Student: A glutamate on a loop, just past a short helix, stands out at this site on holo-[acyl-carrier-protein] synthase from Sulfoacidibacillus. The binder is a nanobody, numbered sequentially rather than by an antibody scheme.

The target is: MVQGVDIVEIARIARLAQRSRFLKRIYTVQELALIEGVNAARRAEILAGRFAAKEAVMKAFGSLLLNFPSNAKRQLAAVDHKARSMGVSFHEIETLSHLSGAPLLRLHGEAEQIARHYKLSRFSVSLSHTREVAIAFVILS

The starting binder is: QVQLVETGGGLVQPGGSLRLSCTASGFTLSKAYTTWYRQAPGKQRELVAVISKRGSYTNYTDSVRGRFTISRDNTKNMVYLQMNSLKPEDTAVYYCNVGDLDSWGQGTQVTVSS

Predicted structure:
């Protein structure tokens, strides 16, 4: 089990999200479908929460590098090389909405492969915000 | 129980067209976004197109952009995928899903062959 948490300033994300290139680089097409018809304040909250979730997963992966089992030195070289060269793309960390409203965390591509390598198969996310900041907490187990 | 039904597949020549339909029993499709996926034999299921719950946002994977059009008719509880200029690499079983449900329909086979 590994966890990560991240806090992001909503106003910062609101400014970045005015650029379509930022949106296309960071968010999946399914995440962008979630912001249809919402006002600007709600849009910024949703985008900031998903950004925080992406960062929280990155922090959780960073903790895996620090807490390896005794045979991890061989595997660390492979994981470290991927983390150094490309890193996990933000598109690979996706937070969708269940029909009940609950957030659903999904991992794809390299993020999914890292999770599979460490035998992590359950991904949980919790989101919250104030007017100024969004927070995401993730558990990979 | 939500059950998804995909229809409209078939055998078509390259350059041809098909219109796929997605409907659900036990669920109103306009309550969530809908995604079309496809899966070719021996490959992973891939996203093809997405439409937001009101239909004002659509997007597509690059290989189908400009050829496929996703649309919805909320009065009929239907989502469609219009597929034009079909190519052999579009051959797959096509599935729809609503709001990332755990369950899948049987899909509809699309075969593009000369």

How do they meet?

Tutor: All structures and outcomes here are computed predictions, not measurements. The glutamate, target E36, hydrogen-bonds to the binder's CDR2 loop. The binder also covers V29, Q30, L32, A33 and L34 on the target's helix, and reaches L96 on a strand and L99 on a loop.

Student: Binder G55 in CDR2 bonds to E36 through its backbone, while G99 in CDR3 has no steady contact. After G55→H + G99→N, is binding predicted to be more or less avid?

Tutor: Less avid, it seems. H55 keeps the backbone bond, and N99 meets target L99 and bonds to the backbone of target S97, but binder S52 loses A33. Either swap could be responsible.

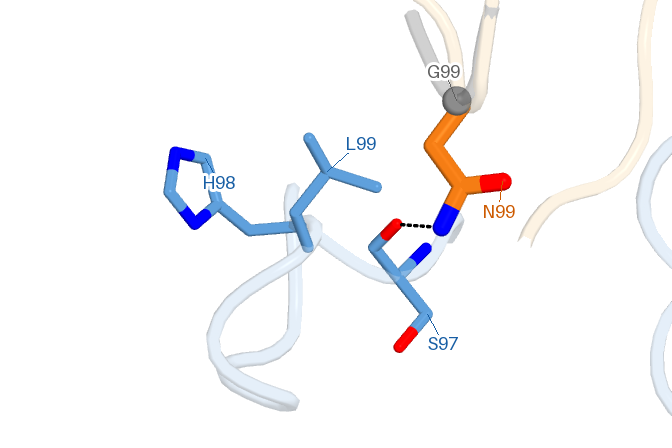
G99→N near target S97, H98 and L99, with the old side chain gray, the new one orange and target residues blue. In every panel, a dashed line is a polar contact in that particular model; a bond that most other predictions lack is treated as absent in the text.

Student: Binder F27 in CDR1 rests on target L99, and N59 in CDR2 on V29. Tag F27→W + N59→M as better, worse or a tie.

Tutor: Much worse, by prediction. The model cannot place this variant reliably, so no contacts show which swap hurts.

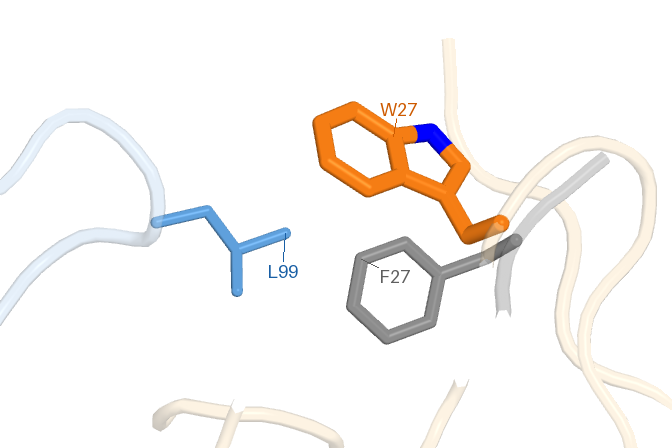
F27→W beside target L99.

Student: Binder S52 lies against A33 and E36, hydrogen-bonding to the latter. Can S52→T be regarded as beneficial?

Tutor: No, it is predicted to be very detrimental, with no dependable binding geometry. Threonine keeps the hydroxyl, so its extra methyl probably crowds a tight spot.

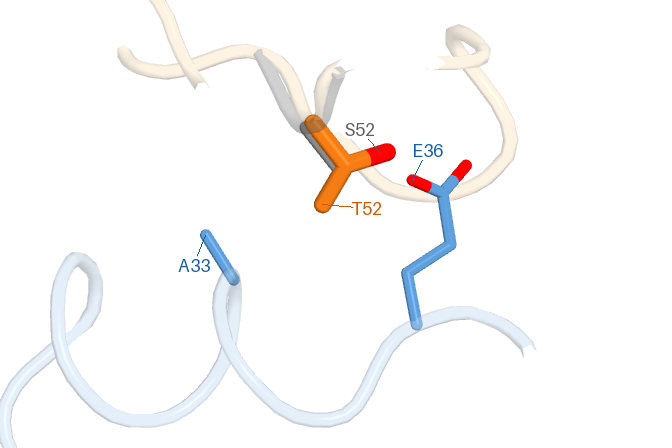
S52→T laid onto the parent's pose, with target A33 and E36.

Student: Suppose I'm deciding whether to order G55→R, at the glycine whose backbone bonds to E36. Should it bind better or worse than the parent sequence, our best so far?

Tutor: Worse; predicted binding drops steeply and the placement becomes uncertain. A positive charge near glutamate sounds attractive, but the loop may need glycine's backbone freedom, which would also fit the histidine variant.

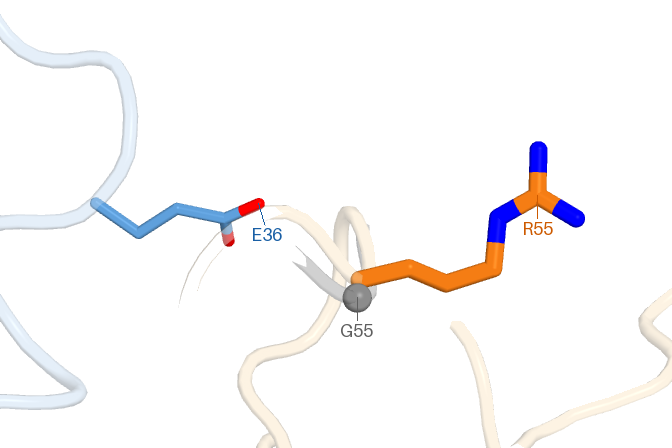
G55→R near target E36.

Student: In CDR2, V50 touches target V29, and Y57 covers L32 and A33. Does V50→Y + Y57→K compromise binding?

Tutor: Yes, severely in the model, which finds no convincing complex. Tyrosine may be too large at 50, or lysine a poor cover for that nonpolar patch.

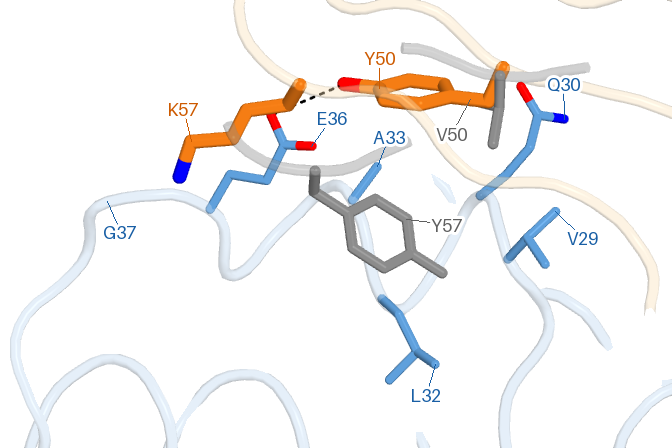
V50→Y + Y57→K with target V29, Q30, L32, A33, E36 and G37.

Student: F27 contacts target L99, and binder S56 bonds to E36 through both side chain and backbone. Explain what F27→V + S56→G does.

Tutor: It enhances predicted binding and becomes the parent sequence. V27 still reaches L99, G56 keeps just the backbone bond to E36, and binder T35 gains a hydrogen bond to Q30. The aromatic ring and serine hydroxyl appear dispensable, though neither swap can claim the gain alone.

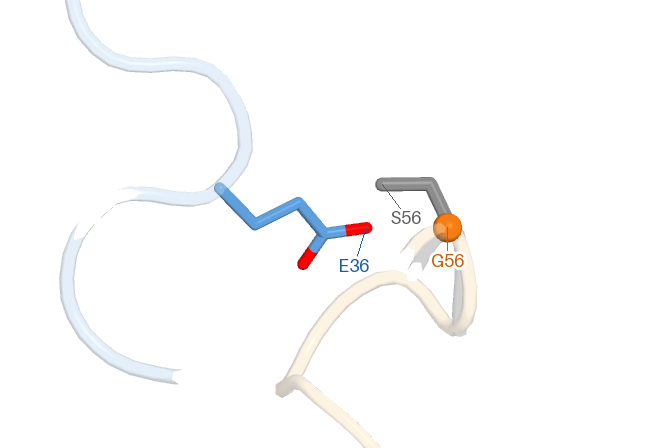
S56→G beside target E36.

Student: Binder Y33 in CDR1 lies across target Q30, A33 and L34, while G99 only grazes S97 and H98. Is binding more or less avid after Y33→G + G99→E?

Tutor: Far less avid, the model suggests, with no trustworthy arrangement. Glycine may leave a hollow over the helix, or the new charge may be poorly accommodated.

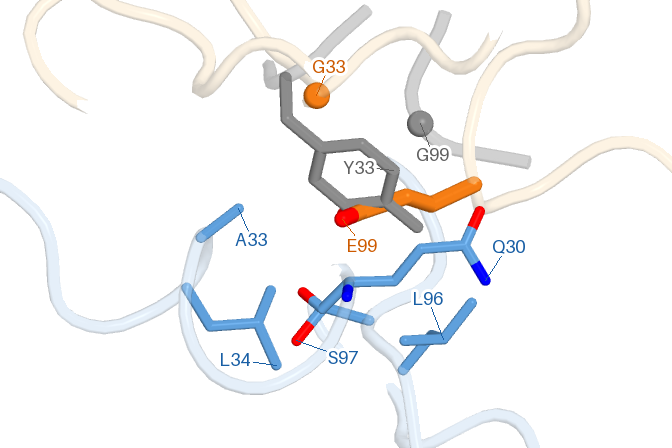
Y33→G + G99→E with target Q30, A33, L34, L96 and S97.

Student: How would you tag Y33→I, replacing that same ring over Q30, A33 and L34?

Tutor: Much better, by prediction, and it becomes the parent sequence. I33 covers the same residues. Binder Y57 now meets E36 and L101 meets target R106, although K53 and R54 lose their backbone bonds to E36. A compact hydrophobic side chain probably seats better against the helix.

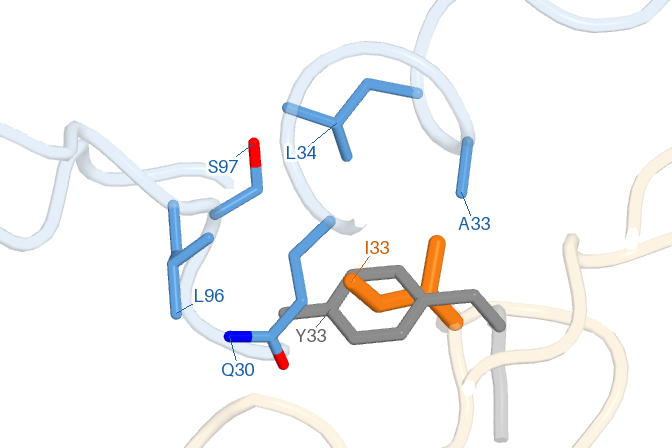
Y33→I with target Q30, A33, L34, L96 and S97.

Student: With I33 spanning Q30, A33 and L34, can I33→V be considered beneficial?

Tutor: No, it is computed to be detrimental. V33 holds A33 and L34 but misses Q30, against which T35 also stops packing. Binder L101 shifts from R106 to L99, and D100 gains L96 and a salt bridge to R106. Valine seems a carbon too short.

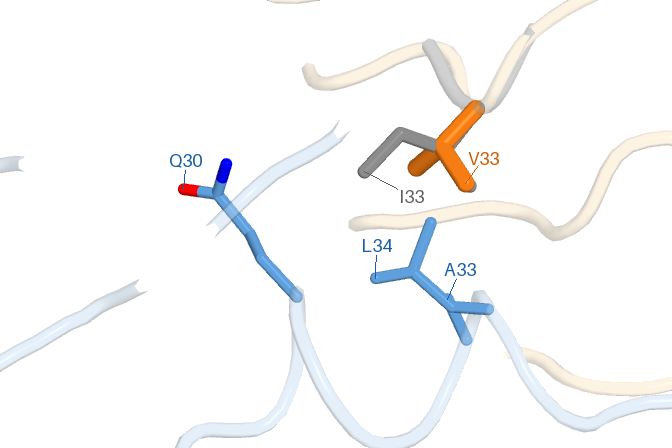
I33→V with target Q30, A33 and L34.

Student: I33 sits on the helix, and S52 touches A33 and bonds to E36. Is I33→D + S52→A a better or worse variant to order?

Tutor: Worse; expected binding falls sharply, and the model settles on no clear fit. Burying a charge against A33 and L34 could be costly, as could losing the hydroxyl.

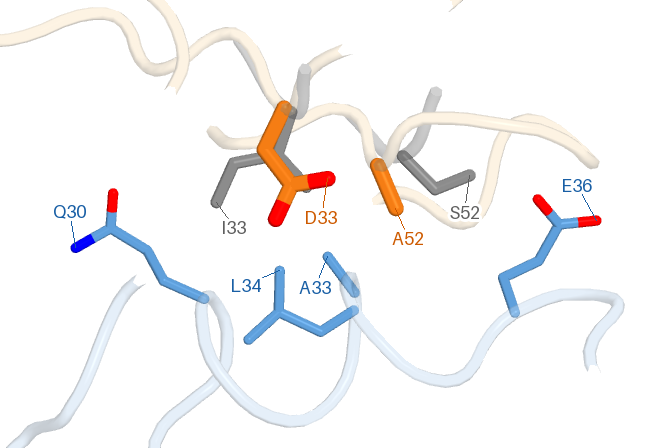
I33→D + S52→A laid onto the parent's pose, with target Q30, A33, L34 and E36.

Student: Binder R54 in CDR2 just brushes E36 and G37, and L101 in CDR3 leans on R106. Does R54→S + L101→F compromise binding?

Tutor: No, it's a predicted improvement, and both swaps join the parent sequence. S54 hydrogen-bonds to E36, while F101 spreads over target L96, L104 and R106. A small hydroxyl plausibly suits the carboxylate, and a ring the leucines and arginine's flat face, but their shares cannot be separated.

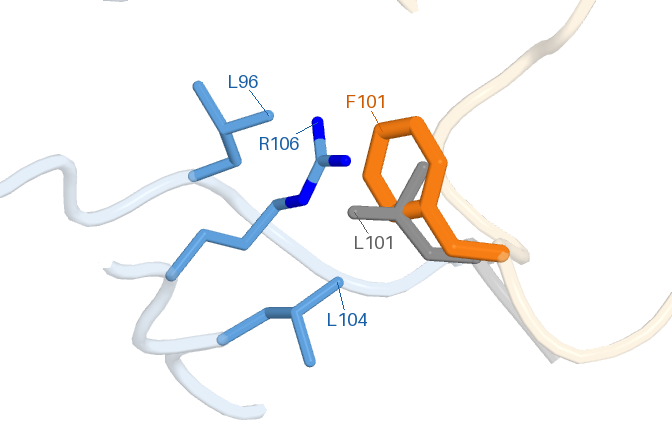
L101→F with target L96, L104 and R106.

Student: S52 meets A33 and bonds to E36, and F101 covers that strand patch. What does S52→A + F101→K do?

Tutor: It greatly impairs modelled binding. A52 retains the packing without the hydrogen bond, K101 hardly reaches L104 and R106, and I33 and V50 lose Q30. The missing bond may matter, and so may repulsion between lysine and R106.

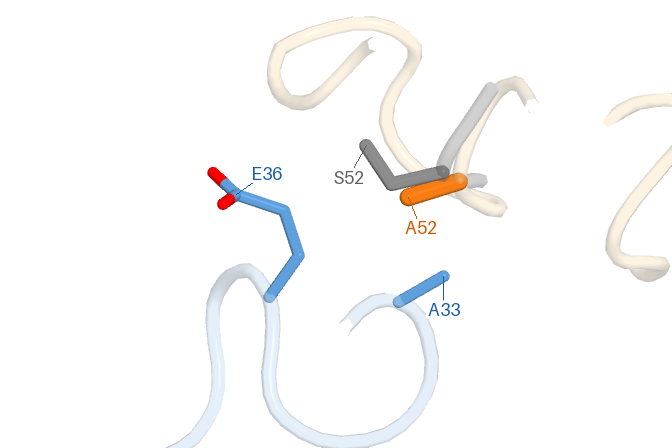
S52→A with target A33 and E36.

Student: I33→Y restores the original residue over Q30, A33 and L34. More or less avid?

Tutor: Much less avid, the prediction says. Y33 touches the same residues, but T35 and V50 no longer nestle against Q30, and F101 trades L96 for L99. D100 again gains L96 and the R106 salt bridge, without rescuing the variant. The ring probably displaces its neighbours from the helix.

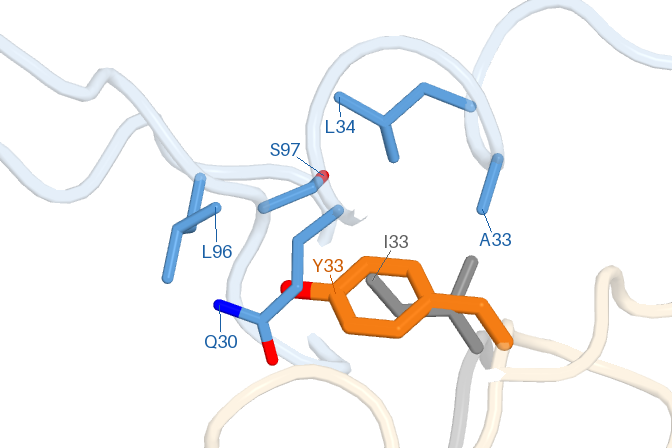
I33→Y with target Q30, A33, L34, L96 and S97.

Student: G56 now only skims E36, and binder V98 in CDR3 contacts target L99. Which tag fits G56→P + V98→I?

Tutor: Worse, by a wide predicted margin. Both new residues keep similar contacts, yet S52 loses A33 and its bond to E36, and I33 loses Q30. Proline may distort CDR2, though the isoleucine could contribute.

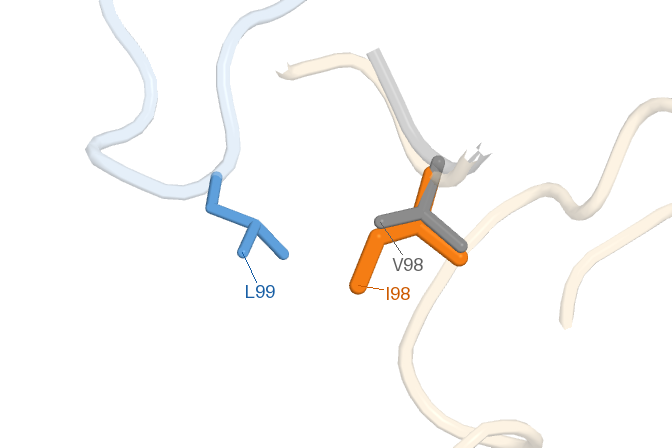
V98→I beside target L99.

Student: I33 covers Q30, A33 and L34, and V50 touches V29 and Q30. Is I33→H + V50→Y beneficial?

Tutor: No, it is computed to be highly detrimental, leaving the binder's position unresolved. Both swaps bring rings where compact side chains sat, so crowding is plausible.

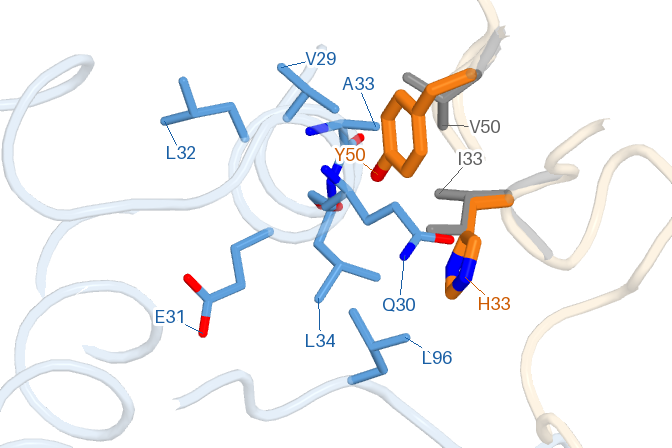
I33→H + V50→Y laid onto the parent's pose, with the target helix from V29 to L34, and L96.

Student: V50 sits against V29 and Q30, and G99 lightly touches S97, H98 and L104. Would V50→W + G99→M be better or worse to order?

Tutor: Worse; predicted binding drops heavily, with no credible docking. Every enlargement at 50 or 99 fares poorly, suggesting limited room, although each comes with a second swap.

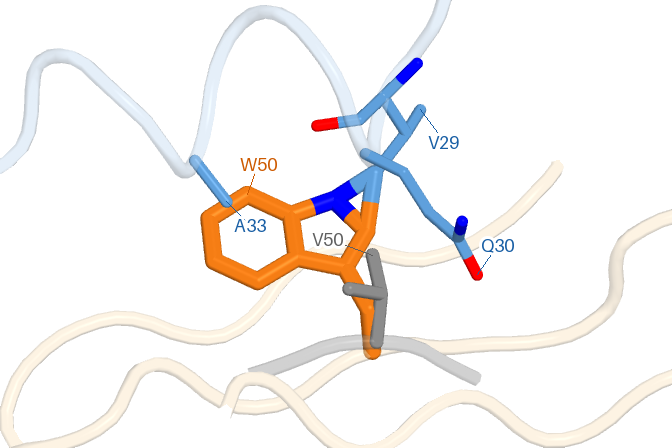
V50→W with target V29, Q30 and A33.

Student: Which design comes out best?

Tutor: The one carrying F27→V + Y33→I + R54→S + S56→G + L101→F. It is predicted to bind far better than the start, with a confidently modelled interface.

Its sequence is: QVQLVETGGGLVQPGGSLRLSCTASGVTLSKAITTWYRQAPGKQRELVAVISKSGGYTNYTDSVRGRFTISRDNTKNMVYLQMNSLKPEDTAVYYCNVGDFDSWGQGTQVTVSS

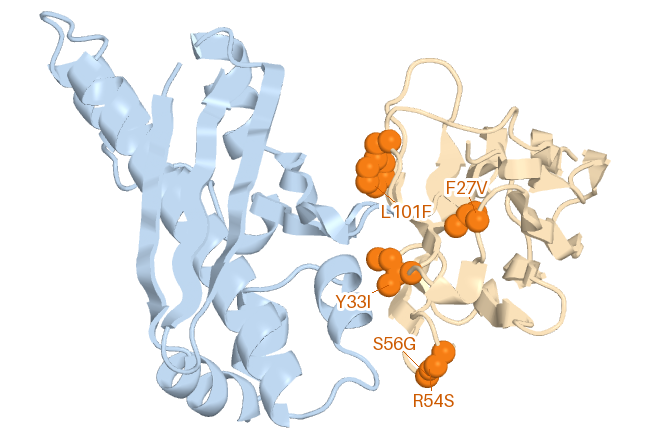
The final complex, with the target pale blue, the binder pale orange and side chains that differ from the start as orange spheres.

Student: What does this target want from a binder?

Tutor: The predictions favor a close fit over its helix. The clearest preference is isoleucine at binder position 33, where valine seems too short and tyrosine too bulky. Around it, T35 and Y37 hydrogen-bond to target Q30, L47, V50 and N59 cover V29, and Y57 covers L32 and A33.

At target E36, they favor small hydrogen-bond donors, S52 and S54, in a loop with glycines at 55 and 56. Binder V2, V27 and V98 gather around target L99, while F101 covers L96, L104 and R106. The residues at 27, 54, 56 and 101 are supported only by paired swaps.

They argue against threonine at 52 and arginine at 55. Less certainly, they disfavor rings at 50, glycine or polar residues at 33, alanine at 52, proline at 56, larger residues at 99 and lysine at 101. An added salt bridge does not appear to make up for a poorer fit around target Q30.